Side-chain recognition between a minibinder and a DUF1579 protein

The target is a DUF1579 domain-containing protein from Rhodobacterales, and the sequence used may be one domain of it.

Target sequence: MSGSTPEGLEIFVGTWTTTGLIFGRAEDTPTHFTATDTYEMMPGGKVMLHRSEGTRNGTETSSVEVIRDSGDGFECDTYDRDGATSHSCAKLDGHDWHIDGQGMRFRGKFDAGFETLSGQWYRDTDDKPDQLWMQVTLARQEA

The site spans several strands and their neighbouring loops, mixing nonpolar side chains with charged ones. An 81-residue minibinder lies against it with two helices.

Starting binder: GLSAEELTELIEIYEAVLNQHIADLEEHLAKYERLKAAGEGDSEAMRDTKLDIRLDRNAIERFREYIADAKRRLEAVLAAQ

A model of the two together, with the target as the first chain:
């Protein structure tokens, strides 16, 4: 049944080109990064697998994230290329995609057609809480 | 350094993001007032809204700083031509 409006995690399914800015001091030009983000649903529709591969500051980055429906939101577990792990909780409210965990926060919004997701990551620093760390935009690769 | 064209494009990108943050702040301030009027001053929704307002303001401050710097760089490049 093509043409249905996406609901829940299905809106992520597919491959996205990600671009972004990493912020440092105000006098420094932000660092540009790119990535490819791929989401696929496991059979049953309750678990989504998210792979991210890209570059940051000239260094390759990669991670795998498992996103599962937990009733009132989503539980997200991420594993990076060094084996480091993190856990966060996420909520999808209409076009808003919010992630919170481990001293970091993401606030993002899909456009009307669910063709782009734009948002920001924030983190606490020693001096100030909730400092803007990254600006990202994911653009869906052709259908 | 960046060319005048590159700085102009960067400024346009920064201004678009800044304007989105300003719109988000306006939305969150309105939500704050609705929750207050509904007697939800101590609710989880109010705590989340206050956090969103703080995040919006921090982002606005940062993008205003980057825009001001980019405009200063552009002025210098144009003056050197």
């Amino acid at each position: 049944m093509s043409g249905s409006t996406p609901e829940g995690l299905e809106i992520f399914v597919g491959t996205w080109t990600t671009t972004g800015l990493i912020f440092g001091r105000a006098e420094d030009t932000p660092t540009h990064f790119t990535a490819t983000d791929t989401y696929e649903m496991m059979p049953g529709g309750k678990v989504m697998l998210h792979r991210s591969e890209g570059t940051r500051n000239g260094t390759e980055t990669s991670s795998v994230e498992v996103i599962r429906d937990s009733g009132d939101g989503f539980e997200c577990d991420t594993y990076d290329r060094d084996g480091a792990t993190s856990h966060s909780c996420a909520k999808l409210d209409g076009h808003d995609w919010h992630i919170d965990g481990q001293g970091m926060r993401f606030r993002g919004k899909f456009d009307a057609g669910f063709e782009t997701l734009s948002g920001q990551w924030y983190r606490d620093t020693d001096d100030k809480p909730d400092q803007l760390w990254m600006q990202v935009t994911l653009a869906r690769q052709e259908a | 350094g960046l060319s005048a064209e590159e700085l102009t494009e960067l400024i346009e990108i920064y201004e678009a993001v800044l304007n989105q943050h300003i719109a988000d702040l306006e939305e969150h301030l309105a939500k704050y007032e609705r929750l207050k009027a509904a007697g939800e001053g101590d609710s989880e929704a109010m705590r989340d809204t206050k956090l969103d307002i703080r995040l919006d303001r921090n982002a606005i401050e940062r993008f205003r700083e980057y825009i001001a710097d980019a405009k200063r760089r552009l002025e210098a490049v144009l003056a050197a031509q």

At the outset, the binder's first helix meets target L21, P30, K109, Q120 and Q135. Its second runs from target R105 and R107, past Y122, D130 and L132, to F23 and the loop that follows.

All structures and binding changes described here are a computational model's predictions, not measurements. Each mutant is made from and compared with the template, meaning the best design so far.

1. Swap in R to E at position 62 and E to R at position 65, and the binder is predicted to bind much like the template, which stays. Binder E62 still rests on target L132 but lacks the arginine's hydrogen bond to that backbone, while R65 leaves target A26. A new hydrogen bond from binder H21 to target Q120 may offset these losses.

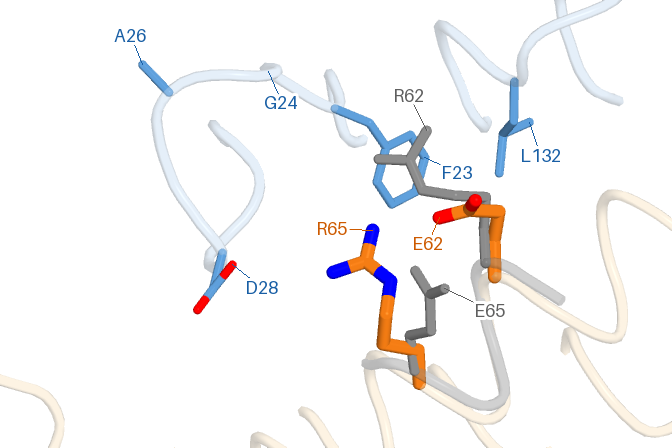
R to E at 62 and E to R at 65 near target A26 and L132, with old side chains gray, new ones orange and target residues blue. These views use one predicted model apiece and draw its polar contacts as dashes; only those that persist from model to model count as bonds in the text.

2. If D to L at position 52 and L to I at position 55 are introduced, the predicted verdict is impaired binding. In the template, D52 forms a salt bridge with target R107, and L55 lies against target Y122 and D130. Leucine cannot keep that bridge, but the mutant has no reliable placement, so the cause remains uncertain.

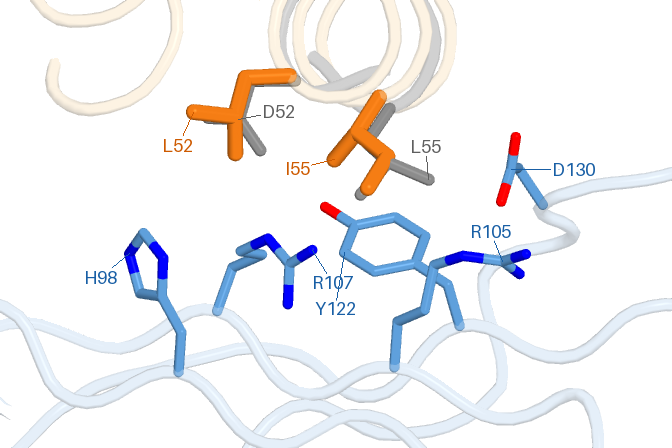
D to L at 52 and L to I at 55, with target R107, Y122 and D130.

3. Adding L to W at position 55, R to L at position 62 and Y to F at position 66 is expected to make binding far weaker. The swaps remove the groups that hydrogen-bond to the target backbone at L132 and G24, and tryptophan may crowd target Y122. The modelled complex is too uncertain to confirm either explanation.

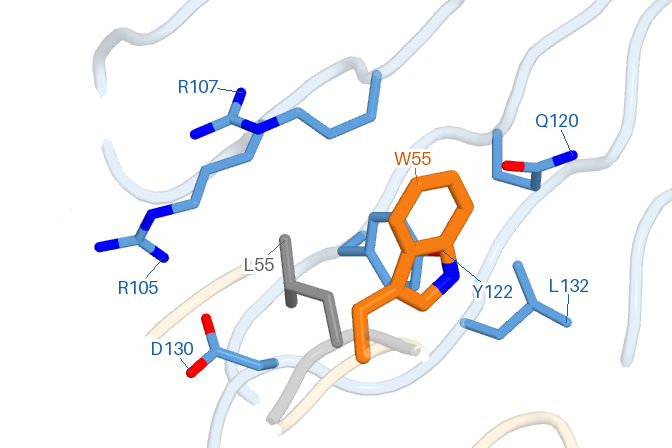
L to W at 55, laid onto the earlier design's pose, among target R107, Y122 and D130.

4. With Y to F at position 66 alone, the computed interface is about as good as the template's, and the swap is not kept. The ring holds target F23 and A26 while giving up P30 and the hydrogen bond to the G24 backbone. The hydroxyl seems dispensable, although a new salt bridge between binder E44 and target K91 may compensate.

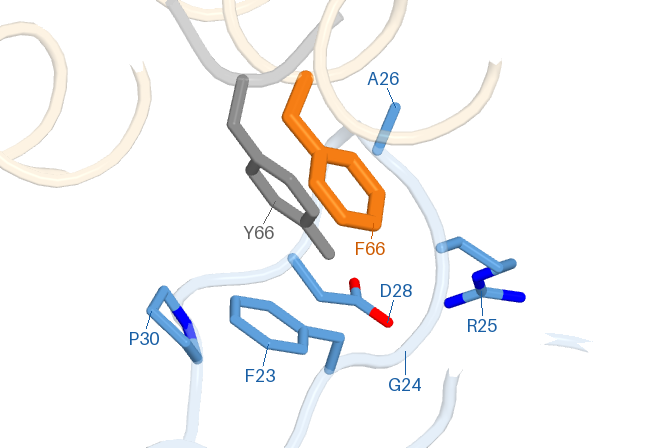
Y to F at 66 beside target F23, G24, A26 and P30.

5. Predicted affinity after H to V at position 21 and D to S at position 52 stands far above that of the template. Binder V21 only grazes target Q120, where histidine packed, and S52 gives up the salt bridge to target R107. Meanwhile binder A59 and the L55 backbone engage target Y122, and binder E44 pairs with target K91. Smaller side chains may let the helices settle more closely, though neither swap is tested alone. Both enter the template.

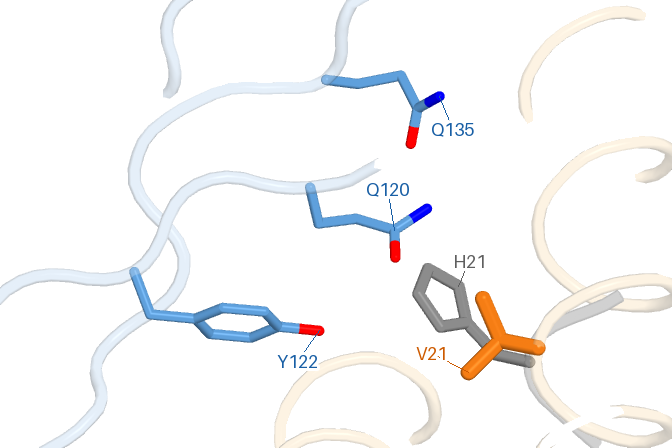
H to V at 21 near target Q120, Y122 and Q135.

6. R to D at position 62, with Y to F at position 66, is flagged as a predicted affinity gain. Both old side chains hydrogen-bond to the backbone of target G24, and neither replacement does. Binder D62 stays on target L132, while F66 keeps target F23 and trades A26 for L132. Better nonpolar packing is a plausible reason, but the phenylalanine swap alone was neutral earlier, so credit stays with the pair. Both are carried forward.

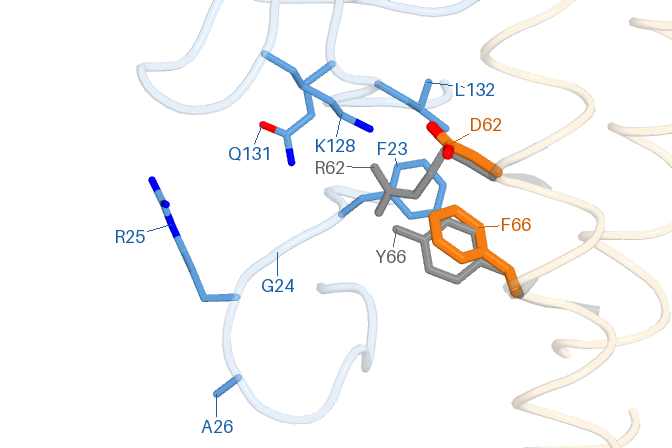
R to D at 62 and Y to F at 66, with target F23, G24, A26 and L132.

7. Swap in F to I at position 63, and modelled binding ends up about level with the template, which keeps its phenylalanine. The ring touches target F23 and L132, whereas isoleucine reaches only L132. A smaller nonpolar residue appears tolerable, perhaps helped by a new hydrogen bond from binder D62 to the backbone of target L132.

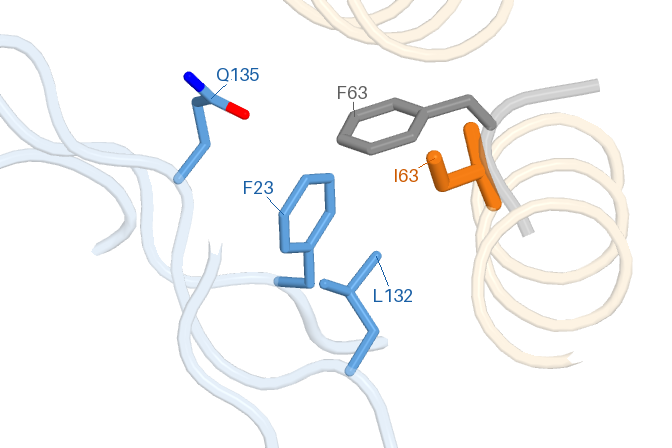
F to I at 63 beside target F23, L132 and Q135.

8. If F to W at position 63 and R to H at position 73 are introduced, predicted binding is severely impaired. Tryptophan keeps target F23 and L132, adds L21 and Q135, and hydrogen-bonds to Q120. However, binder H73 loses the arginine's hydrogen bond to target T29, and binder L2 and L10 leave target T29 and P30. The ring's extra contacts may not repay a loosened hold on this loop.

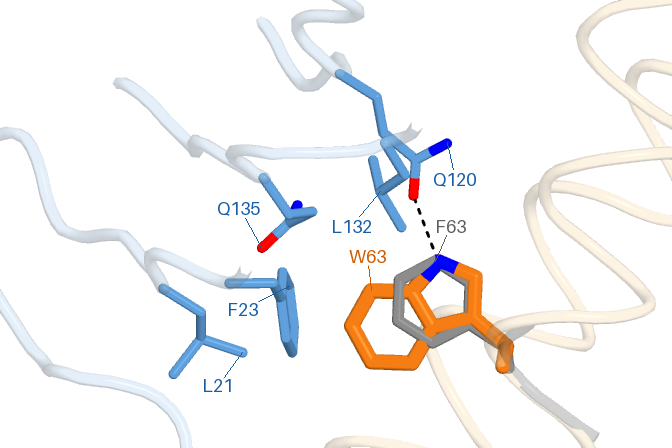
F to W at 63 among target L21, F23, Q120, L132 and Q135.

9. Adding L to S at position 2 and L to I at position 55 is predicted to weaken binding greatly. Binder L2, in a loop, rests on target T29, and serine makes no lasting contact. Isoleucine retains target R107, Y122 and D130, but the backbone hydrogen bond to Y122 disappears, as does the bond from binder S52 to target R107. Branching close to the backbone may disturb the helix's fit, though either swap could be responsible.

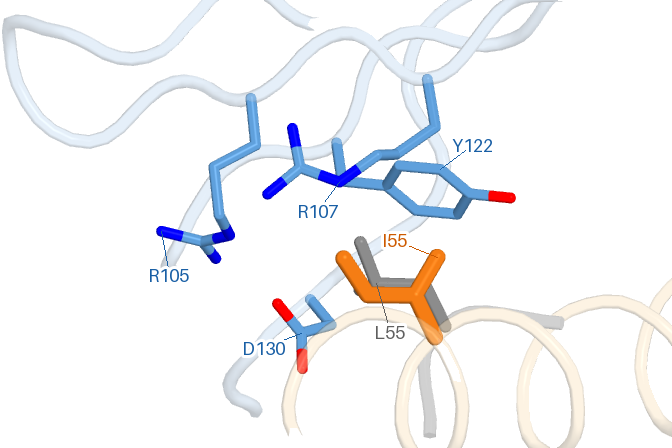
L to I at 55 against target R107, Y122 and D130.

10. With Y to Q at position 14 and R to D at position 54, the computed interface is worse than the template's. Glutamine keeps target L21 but loses the tyrosine's contact with F23. Aspartate breaks the salt bridge from binder position 54 to target D130, itself an acid. Lost packing and lost charge pairing may both contribute.

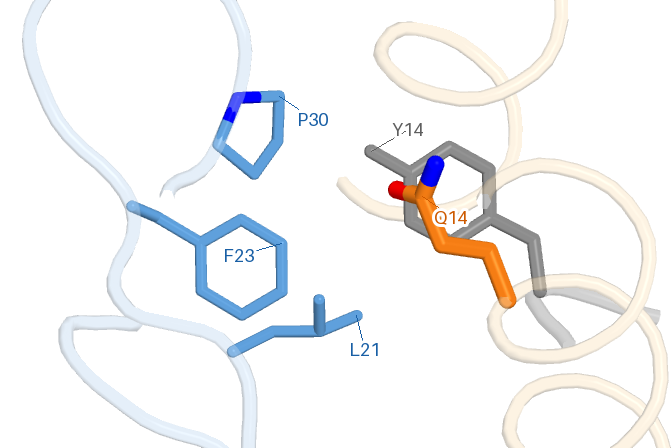
Y to Q at 14 near target L21, F23 and P30.

11. Expected affinity after E to I at position 27 and D to R at position 69 falls below that of the template. Arginine removes an acid lying close to target D28, yet only brushes that loop. Isoleucine forfeits the salt bridge from binder E27 to target K109, which may outweigh any relief of repulsion.

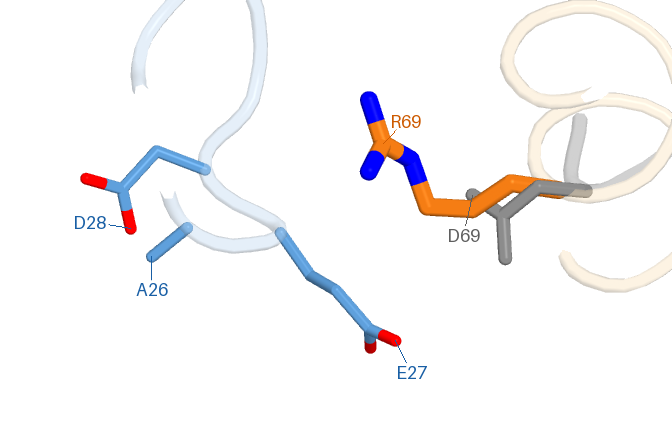
D to R at 69 beside target A26, E27 and D28.

12. V to H at position 17, L to F at position 55 and R to S at position 73 together signal a predicted affinity loss. Histidine adds a hydrogen bond to target Q135, where valine only packed. Phenylalanine reaches target R105 but loses the backbone bond to Y122, and serine drops the bond to target T29. Binder K31 and D48 also release target D93 and H98, suggesting that local gains come at a cost elsewhere.

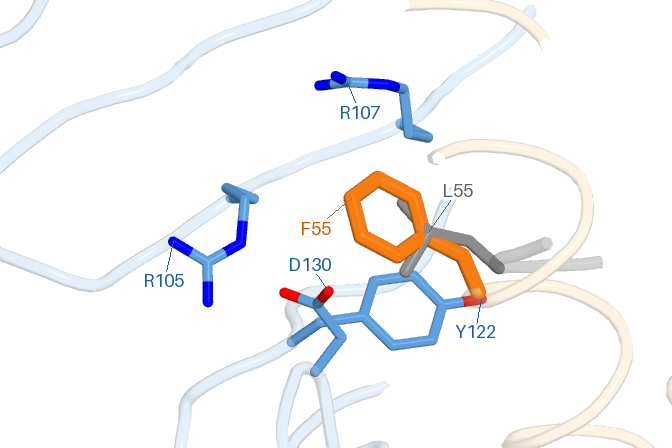
L to F at 55 among target R105, R107, Y122 and D130.

13. Swap in D to W at position 24, S to Y at position 52 and R to H at position 73, and the modelled binder ends up far weaker. Tryptophan spreads over target R107, K109 and S118, where aspartate hardly reached K109. Tyrosine hydrogen-bonds to target H98 in place of the serine's bond to R107, and histidine loses target T29. Binder D48 loses its bonds to target H98 and R107, so the large rings may be displacing a useful polar network.

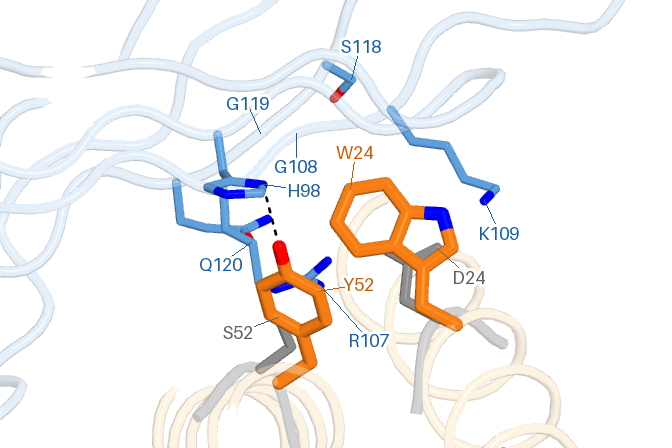
D to W at 24 and S to Y at 52, with target H98, R107, K109 and S118.

14. If L to I at position 55 and D to Y at position 62 are introduced, the prediction is poorer binding. Tyrosine keeps target L132, bonds to its backbone and adds Q131. Isoleucine loses target R107 and the backbone bond to Y122, and binder D48 again parts from target H98 and R107. These losses seem to exceed what tyrosine supplies.

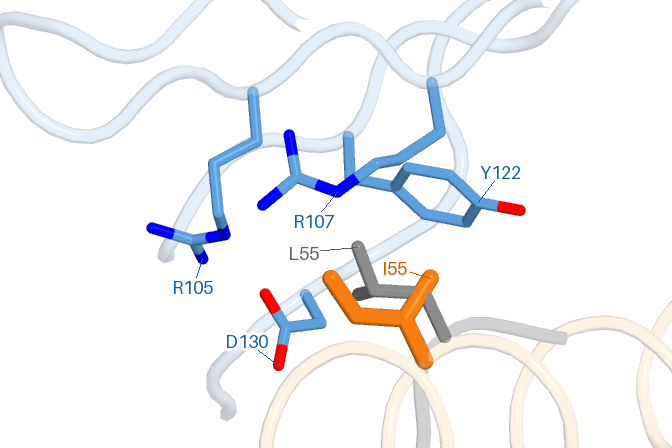
L to I at 55 near target R105, R107, Y122 and D130.

15. Adding R to K at position 54 and L to I at position 55 is expected to make binding much weaker. Both swaps look conservative, but they alter the template's salt bridge to target D130 and its packing on target R107 and Y122. The mutant cannot be placed with confidence, so its contacts offer no explanation. Every mutant carrying I55 has fared worse, although always with a second swap.

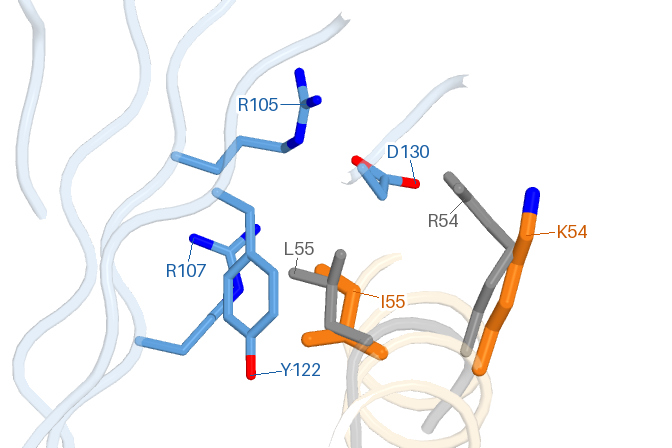
R to K at 54 and L to I at 55, with target R107, Y122 and D130.

16. With D to H at position 69, the computed interface is better than the template's. Aspartate sits near the like charge of target D28, whereas histidine lies against target A26 and E27. Binder E65 and F66 also settle onto target A26, though binder Y14 leaves target L21 and F23. A largely neutral ring probably relieves repulsion while offering the acidic loop a packing surface. The swap joins the template.

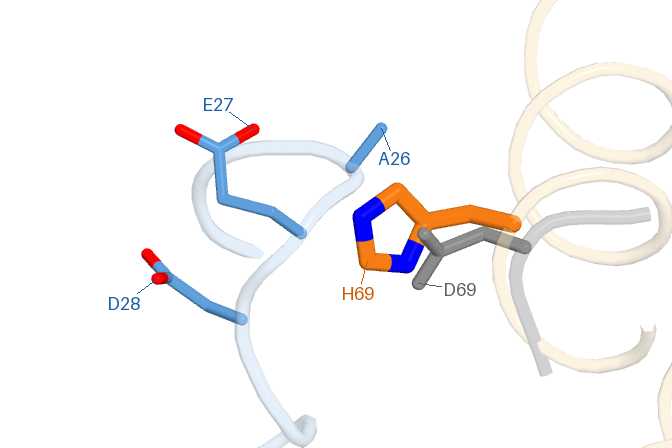
D to H at 69 beside target A26, E27 and D28.

17. Predicted affinity after H to R at position 69 stands below that of the template. Arginine gains a salt bridge to target D28 but abandons the histidine's packing on A26 and E27, and binder E65 and F66 lose target A26 too. A close fit to this loop appears to matter more than an opposite charge.

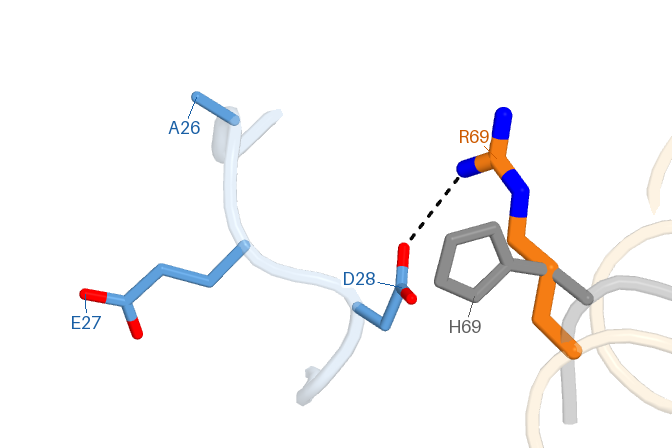
H to R at 69 beside target A26, E27 and D28.

18. I to R at position 13, D to N at position 24 and D to E at position 56 register as a predicted affinity gain. Where isoleucine only skims target L21, arginine lies along T19 and L21 and hydrogen-bonds to Q135 and to both the side chain and backbone of T19. Binder N24 closes on target K109, binder H28 bonds to target D96, and position 56 remains marginal to target Y122. Arginine's reach and hydrogen-bond donors suit these polar strand residues, but its share is not isolated. All three swaps are kept.

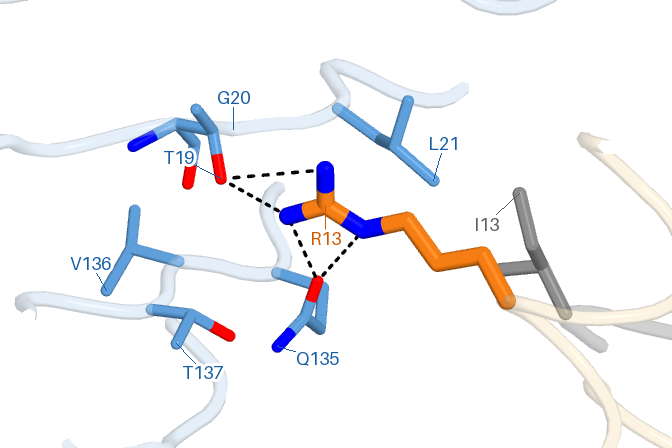
I to R at 13 with target T19, L21, Q135 and T137.

19. Swap in R to P at position 13 and F to Y at position 66, and predicted binding ends up weaker. Proline loses the arginine's hydrogen bonds, touches target P30 instead and may distort the first helix. Tyrosine holds none of the phenylalanine's contacts with target F23, A26 and L132. Since tyrosine packed well here in earlier designs, a shifted binder seems a likelier cause than the hydroxyl alone.

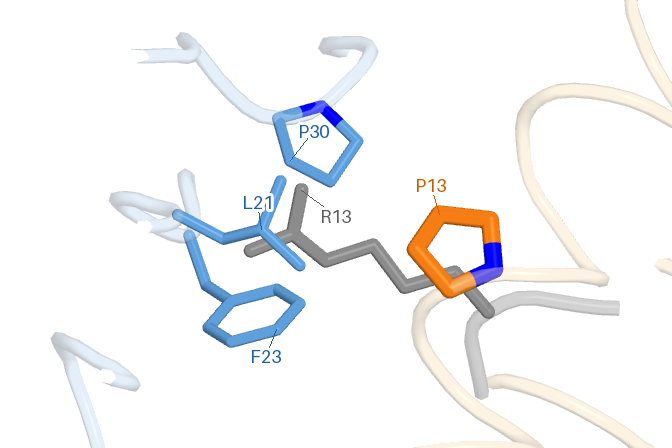
R to P at 13, with the old binder laid onto the new pose, near target L21, F23 and P30.

The best design is mutant 18, which combines the swaps of mutants 5, 6, 16 and 18. Its interface is modelled with confidence, and it is predicted to bind far better than the starting design.

Final binder: GLSAEELTELIERYEAVLNQVIANLEEHLAKYERLKAAGEGDSEAMRDTKLSIRLERNAIEDFREFIAHAKRRLEAVLAAQ

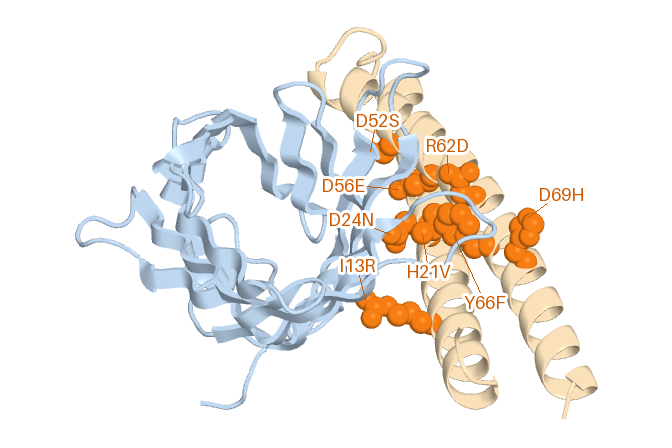
The whole final complex, with the target pale blue, the binder pale orange and side chains that differ from the start as orange spheres.

For this target, the predictions favor nonpolar packing along the binder's second helix: L55 and A59 against target Y122, and F63 and F66 against target F23 and L132, with isoleucine tolerated at 63. Toward the target's acidic loop, they favor histidine at binder position 69 over aspartate or arginine. The best design also holds target T29 and P30 through binder L2, L10 and R73.

Around this packing, the favored designs pair binder E27, K31, E44, D48 and R54 with target K109, D93, K91, R107 and D130, respectively. They carry a long hydrogen-bond donor, R13, facing target T19 and Q135, and the compact binder residues V21, N24, S52 and D62, although these five choices are supported only in combinations.

The predictions disfavor mutants that replace binder L55 or R73, put large aromatics at 24, 52 or 62, enlarge 63 to tryptophan, place proline at 13, or break the salt bridges at 27 and 54. These warnings also rest on grouped swaps. Their shared lesson is that a side chain can gain contacts of its own while the binder as a whole fits less well.